The starting design was a nanobody (VHH) modelled against a bacterial peptidase A2 domain-containing protein, with all three CDRs at the interface. CDR1 lay across the target's strands, CDR2 met a helix and a nearby strand, and CDR3 reached over a loop. All structures and outcomes here were computed, and none was checked by experiment.

Target sequence: MIRYNWSKEISESFGSIMRPVAEIHIKDKNKIWRAVTMYVDSGADVSIIKRSFGELFGHKIKKGKKIRLKGIGSEIAAYIHKMDLLIGKHEIPLDVAIADTDNIPNLLGRKTLFDLFEIRFKNLKKQTHFSKTA

Starting design: QVQLVESGGGLVQPGGSLRLSCAASGFILGMSIMGWYRQAPGKQRELVARFVGGYPYDYADSVKGRFTISGDNAKNTVYLQMNSLKPEDTAVYYCNANVWRRSSGFEEYDYWGQGTQVTVSS

Predicted complex (target, then binder):
């Protein structure tokens, strides 16, 4: 079982809030594991990172398969790239969307990951637990 | 209650060094885009260096090789080491954080410090 502590953020609307984030690692184009903090978001169909994180990791953003993501108030272009993620000790190849903007948080979404892990939000403990299913 | 507090500015001779600090609170550094900007009198504010998710990302051409951005995630602090300072580096230096958060939707916050003066006198 992998346990991620939530992090405190100051919301302009709600004051001090504990939010479910996970520090995971993504292998960049130079084969170096880079730490990335992402919200664990069961409402996200696919994992997505900001444009500048994709560039930092060495990706040519627009070389990926283009998709459109609809959010509150706008539609965002993003580009699917294959990446290796390290979650705990598990190296997991999956599709990650790189948004064509920095105006989005990093999101750890359902595709691939929710088939491989049971994910439990322990609100009283302020922790998210990942348990490998296979 | 999000705060960015710059320190480390001052007066220095040409060729000298200064180290600027930006202490941040109230947001997650590992998801944020932070940067140092500067504004000389009568000029527009310009990017100096960016720090993306805890990693140096880019530098203005005018400071490459002389300035280094770095961070300390445990202290939630970003630094700008400025070496080989020149009179044209004289400016107010600002720390910036661009933060997008997941709440009920997406919350965007663009935070600026109050600035710290750097003066390089010949």
């Amino acid at each position: 079982m992998i346990r991620y502590n939530w992090s405190k953020e100051i919301s302009e609307s709600f004051g001090s809030i504990m939010r479910p984030v996970a520090e995971i690692h993504i292998k960049d184009k130079n084969k170096i594991w880079r730490a990335v903090t992402m919200y664990v978001d069961s409402g996200a169909d696919v994992s997505i990172i900001k444009r500048s994180f994709g560039e930092l990791f060495g990706h040519k953003i627009k070389k990926g398969k283009k998709i459109r993501l609809k959010g509150i108030g706008s539609e965002i272009a993003a580009y699917i790239h294959k990446m290796d993620l390290l979650i705990g000790k598990h190296e997991i190849p999956l599709d990650v969307a790189i948004a064509d903007t920095d105006n989005i948080p990093n999101l750890l979404g359902r595709k691939t990951l929710f088939d491989l892990f049971e994910i439990r939000f322990k609100n009283l403990k302020k922790q998210t637990h990942f348990s490998k299913t296979a | 209650q999000v705060q960015l507090v710059e320190s480390g500015g001052g007066l220095v001779q040409p060729g000298g060094s200064l180290r600027l600090s930006c202490a941040a609170s109230g947001f997650i550094l590992g998801m944020s885009i932070m940067g140092w900007y500067r504004q000389a009198p009568g000029k527009q504010r310009e990017l100096v260096a960016r720090f993306v998710g805890g990693y140096p990302y880019d530098y203005a051409d005018s400071v490459k090789g002389r300035f280094t951005i770095s961070g300390d995630n445990a202290k939630n602090t970003v630094y700008l080491q400025m070496n080989s300072l020149k009179p044209e580096d004289t400016a107010v230096y600002y720390c910036n954080a661009n933060v997008w958060r997941r709440s009920s939707g997406f919350e965007e916050y663009d935070y600026w410090g109050q600035g710290t003066q750097v003066t390089v006198s010949s």

Residues are numbered sequentially along each chain, without an antibody numbering scheme. Each design was made from, and compared with, the best so far, called the working design.

The first edit was G105K in CDR3, where the glycine had no steady target contact. Should it be adopted, the target was predicted to be held about equally tightly. The lysine found no partner either, which probably explains why it mattered little, and it was not kept.

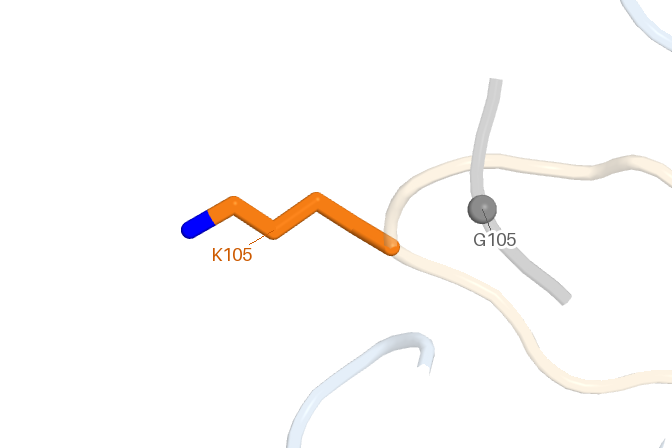
G105K, with the old binder overlaid on the new pose and no target residue near enough to draw; close-ups show the old side chain in gray, the new in orange and target residues in blue. Here and below, any dashes link polar atoms that lie close in one sampled model; the text counts only contacts that most of the models share.

R102F replaced a CDR3 arginine that formed a salt bridge with target D41, lay against Y39 and L107, and hydrogen-bonded through its backbone to R19 and Y39. With this edit, the modelled binder held the target about as firmly. The phenylalanine only grazed target R19, so the arginine's contacts seemed dispensable here. The arginine stayed.

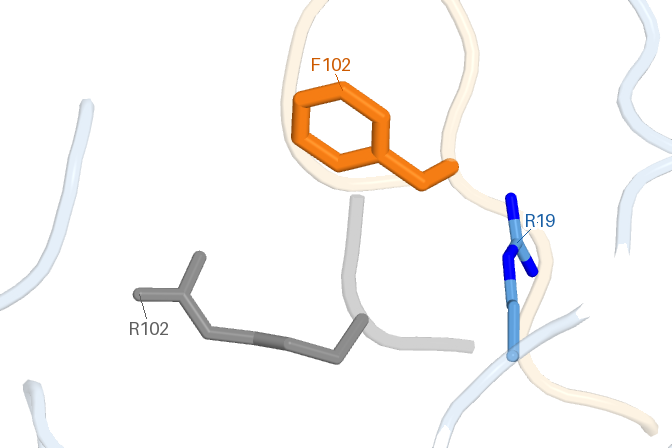
R102F beside target R19, with the old binder overlaid on the new pose.

F106L shrank a CDR3 side chain resting on target I104, P105 and L107. Swapped into the working design, it left predicted binding about the same and was set aside. The leucine merely brushed target N103 and P105, suggesting that the ring's packing contributed little in this pose.

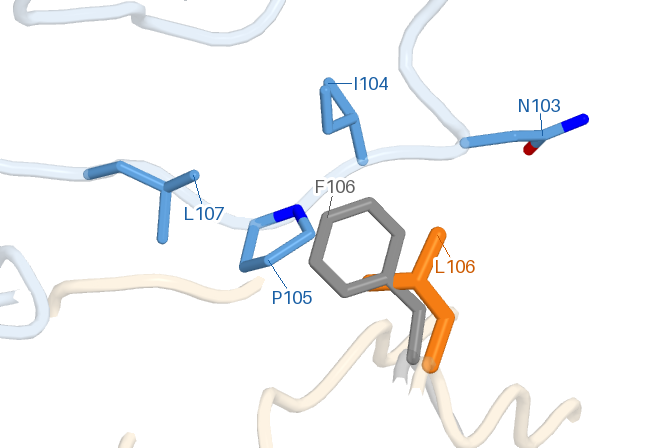
F106L with target N103, I104, P105 and L107.

Y57D removed a CDR2 ring that lay along the target helix at S52, E55 and L56 and hydrogen-bonded to E55. Versus the working design, the variant was predicted to be about as good a binder, and it was not kept. The aspartate hardly reached target L56, but binder R50 gained a hydrogen bond to target S52 and a salt bridge with D102, perhaps compensating.

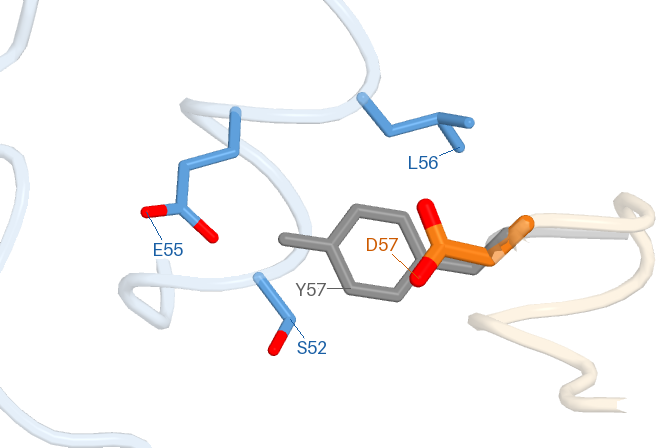
Y57D with target S52, E55 and L56.

Y57F took from the same tyrosine only the hydroxyl, its likely link to target E55. When it was put into the binder, computed affinity held. The ring still lay against target E55 and L56, so the hydrogen bond appeared optional. The tyrosine remained.

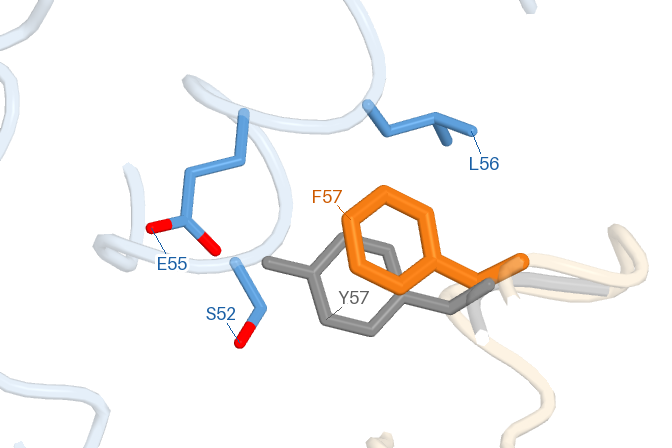
Y57F with target S52, E55 and L56.

I33E put an acid in CDR1 where isoleucine touched target K50 and D102. This variant was predicted to bind about as tightly as the working design and was not kept. The glutamate sat against the like-charged target D102, a repulsion that the nearby target K50 may have softened.

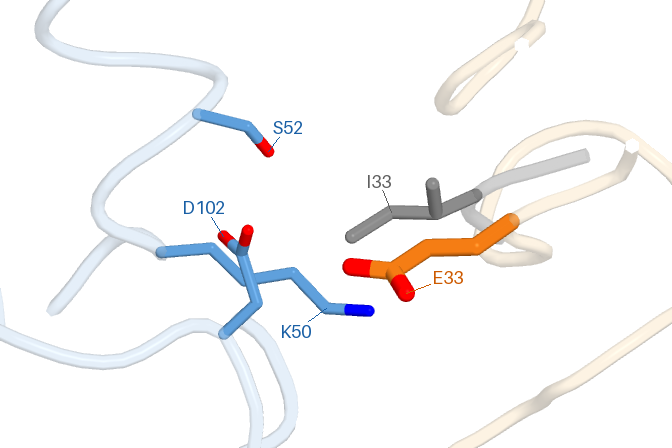
I33E with target K50, S52 and D102.

R102K substituted another positive side chain for the CDR3 arginine paired with target D41. Were it adopted, the target would be held about equally tightly, according to the prediction. Lysine preserved the salt bridge and the contact with target Y39, as might be expected of a conservative edit. The working design was unchanged.

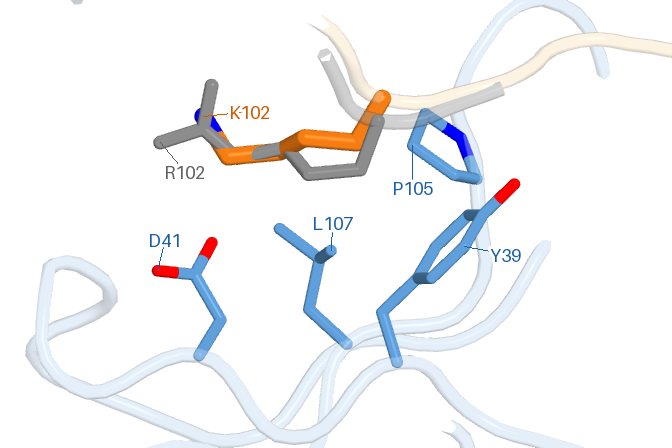
R102K with target Y39, D41, P105 and L107.

S104R lengthened a CDR3 residue with no lasting target contact. With it, the binder was computed to hold the target about as firmly. The arginine also went without a partner, presumably leaving its charge in solvent, and it was not carried forward.

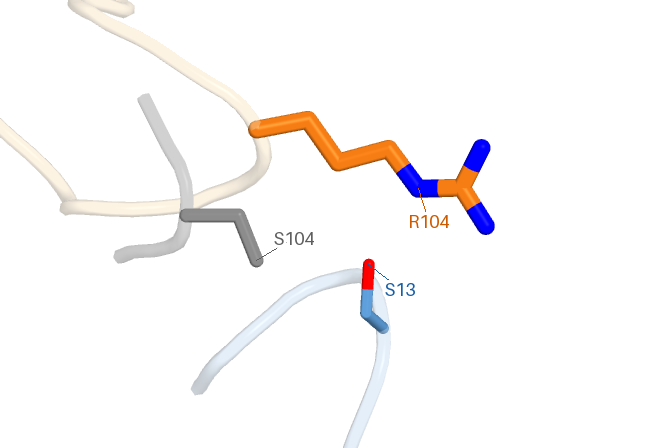
S104R near target S13, with the old binder overlaid on the new pose.

V52K placed a charge in CDR2, where valine sat against S52 and F53 of the target helix. Swapped into the working design, it severely impaired predicted binding and was rejected. No reliable pose emerged, so new contacts could not be read. A long, charged side chain was probably hard to accommodate beside the aromatic target F53.

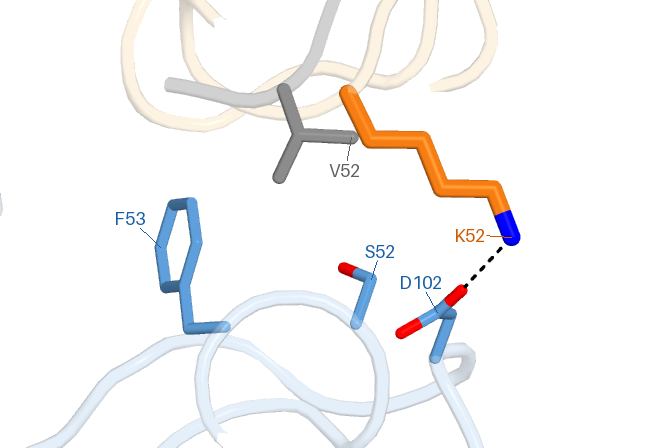
V52K with target S52, F53 and D102.

M31N exchanged a CDR1 methionine that touched target T37, M38, Y39 and N106. Versus the working design, this variant was predicted to be the stronger binder. The asparagine stayed against target T37 and hydrogen-bonded to both the backbone and side chain of N106. Its short amide probably suited these polar groups better than methionine had. This became the working design.

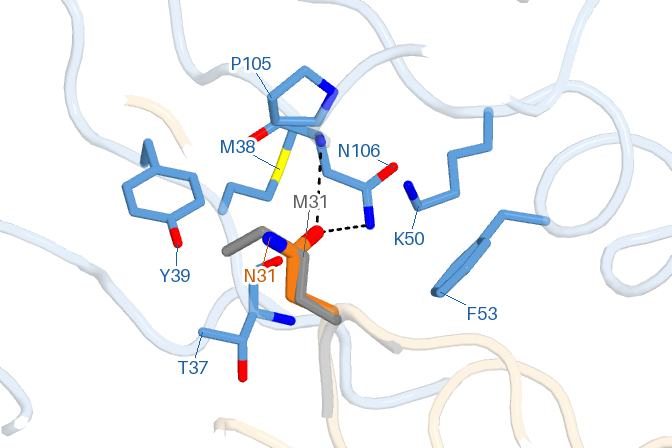
M31N with target residues including T37, M38, Y39 and N106.

R102N shortened and neutralized the CDR3 arginine, which now touched target Y39, D41 and L107 and still formed the D41 salt bridge. When it went into the binder, computed affinity fell sharply, and it was rejected. The asparagine made only a hydrogen bond to target D41, while binder R101 lost a salt bridge with target E9. Lost charge alone was a poor explanation, since phenylalanine had been tolerated, although in the earlier background.

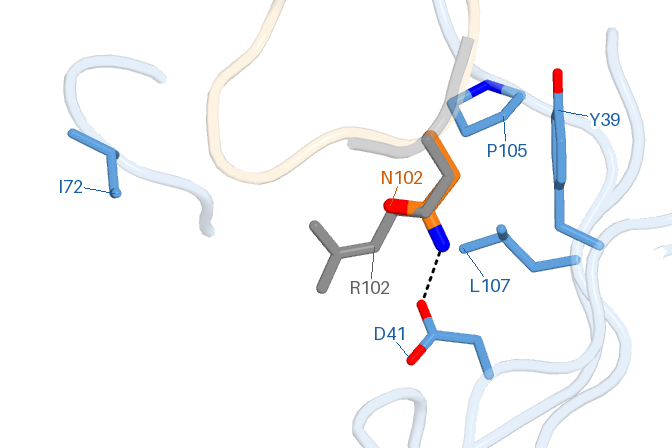
R102N with target Y39, D41, I72, P105 and L107.

G54Y added a ring at a CDR2 glycine that had no steady target contact. The variant was predicted to bind more tightly than the working design. The tyrosine lay against target E23 and A35 and hydrogen-bonded to E23 and T37, apparently covering unused strand surface. Binder N31 also traded its bond to the side chain of target N106 for one to the T37 backbone. The edit was carried forward alongside M31N.

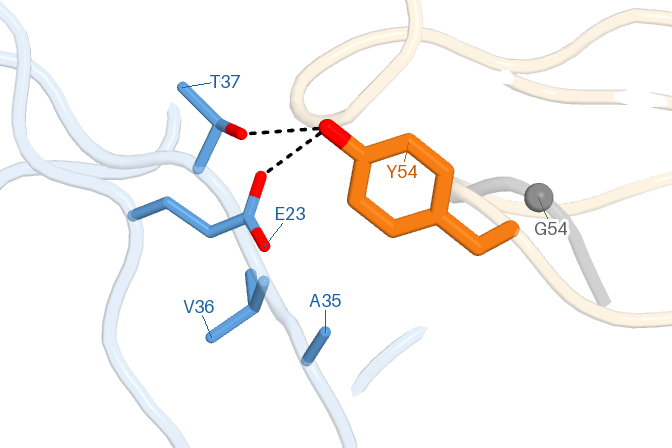
G54Y with target E23, A35, V36 and T37.

S104R was tried again in this background, where the CDR3 serine still had no stable contact. If it were adopted, the target was expected to be held about equally tightly. The arginine again engaged nothing, consistent with an exposed position, and the serine stayed.

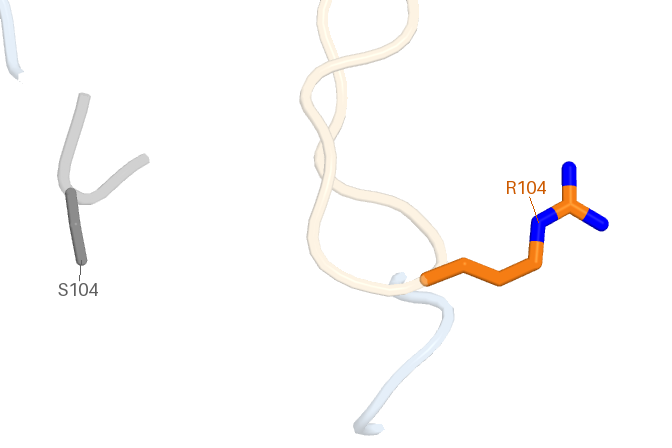
S104R, with the old binder overlaid on the new pose and no target residue near enough to draw.

G53Y put a tyrosine at the CDR2 glycine next to binder Y54, which had only grazed target F53. With this edit, the modelled binder held the target less firmly. The new ring touched target A35, V36 and F53 and bonded to E23 and T37, but binder Y54 lost its packing against E23, and binder G30 and N31 lost their bonds to the T37 backbone. The tyrosines probably competed for one site at CDR1's expense, and the edit was dropped.

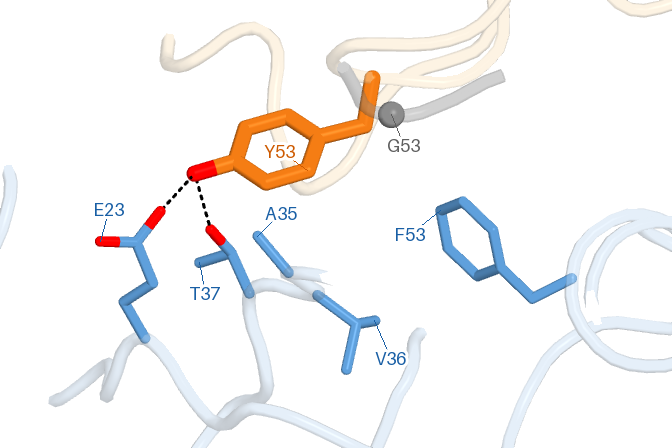
G53Y with target E23, A35, V36, T37 and F53.

V52M lengthened the CDR2 valine, by then touching target S52, F53 and L56. Swapped into the working design, it impaired predicted binding and was discarded. Methionine reached the same residues, but binder N31 lost its bond to the target T37 backbone. Together with the lysine result, this suggested limited room for a long side chain.

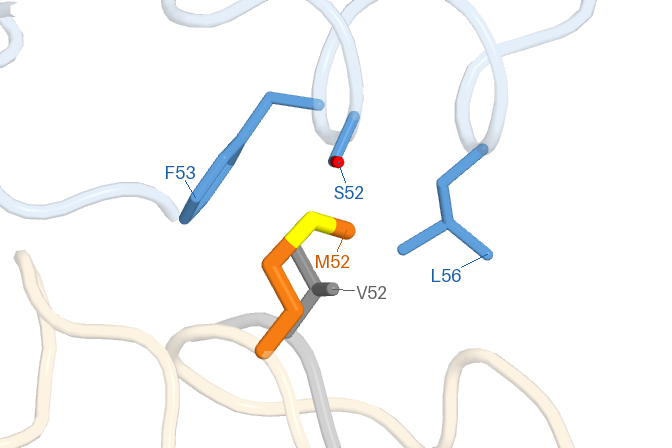
V52M with target S52, F53 and L56.

S103Y enlarged a CDR3 serine that had only brushed target R19. Versus the working design, it was predicted to be the weaker binder and was not kept. The tyrosine found no steady partner, while binder W100 lost contact with target P105 and binder R101 lost its salt bridge with target E9. The bulk may have unsettled the loop.

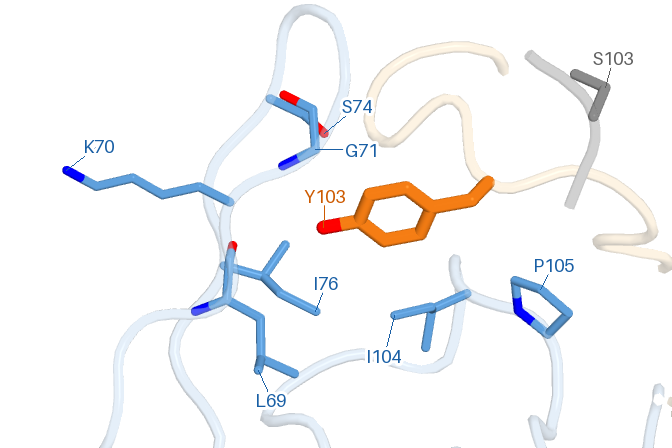
S103Y with target L69, K70, G71, S74, I76, I104 and P105, with the old binder overlaid on the new pose.

I28Y replaced a CDR1 isoleucine nestled among target S7, E9, T37 and Y39. When it was put into the binder, computed affinity fell. The tyrosine retained only target T37, and binder N31 lost both its contact with target Y39 and its bond to the T37 backbone. The ring probably fitted these strands less well than the compact isoleucine, which stayed.

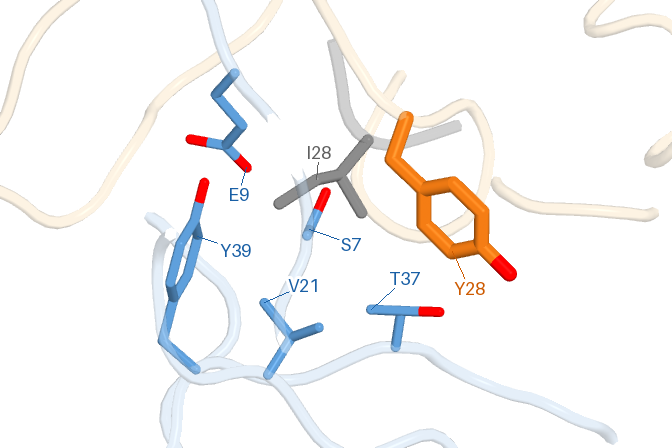
I28Y with target S7, E9, V21, T37 and Y39.

E108A trimmed a CDR3 glutamate that had no steady target contact. This variant was predicted to bind more tightly than the working design and was kept. The alanine settled against target N103, binder W100 reached target Y39, and binder R101 formed a salt bridge with target E12, although binder Y54 lost its bond to target E23. Removing an acid near target D102 may have let the loop sit closer.

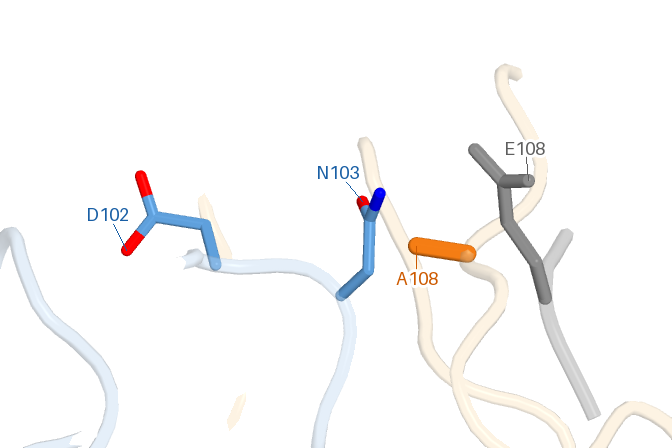
E108A with target D102 and N103.

The best design overall carried M31N, G54Y and E108A. It was predicted to bind far better than the start, with a confidently modelled interface.

Final design: QVQLVESGGGLVQPGGSLRLSCAASGFILGNSIMGWYRQAPGKQRELVARFVGYYPYDYADSVKGRFTISGDNAKNTVYLQMNSLKPEDTAVYYCNANVWRRSSGFEAYDYWGQGTQVTVSS

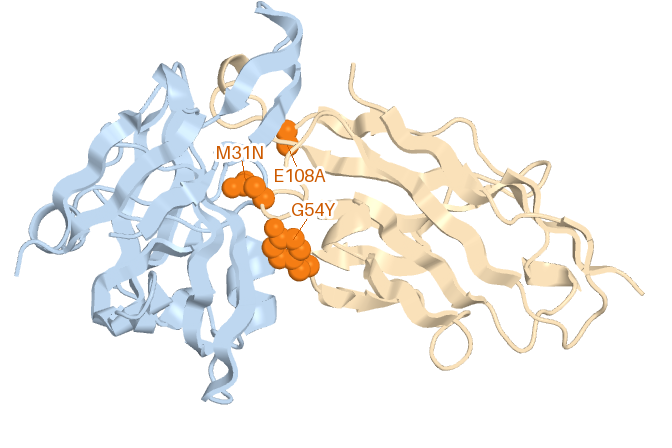
The final complex, with the target in pale blue, the binder in pale orange and the side chains that differ from the start as orange spheres.

The predictions favored a binder anchored on the target's strands around T37. In CDR1, that meant a compact hydrophobic I28, backbone hydrogen bonds from G26 to target I10 and from G30 to target T37, and a short polar N31 bonding to the backbones of target T37 and N106. In CDR2, they favored a small nonpolar V52 against the target helix, glycine at 53, and a tyrosine at 54 covering target A35 to T37. Binder Y55 lay alongside at target R34 and L56 but was never varied.

In CDR3, the predictions favored a small neutral residue at 108 beside target N103. Binder W100 rested on target Y39, I104 and P105, and F106 ended up against the L69 to I76 region, though neither placement was tested by a later edit. Binder positions 33, 57, 104 and 105 tolerated the edits tried, as did 106 in the starting design. The edits to avoid, on these predictions, were long or charged side chains at binder position 52, tyrosine at 28, 53 or 103, and asparagine at 102.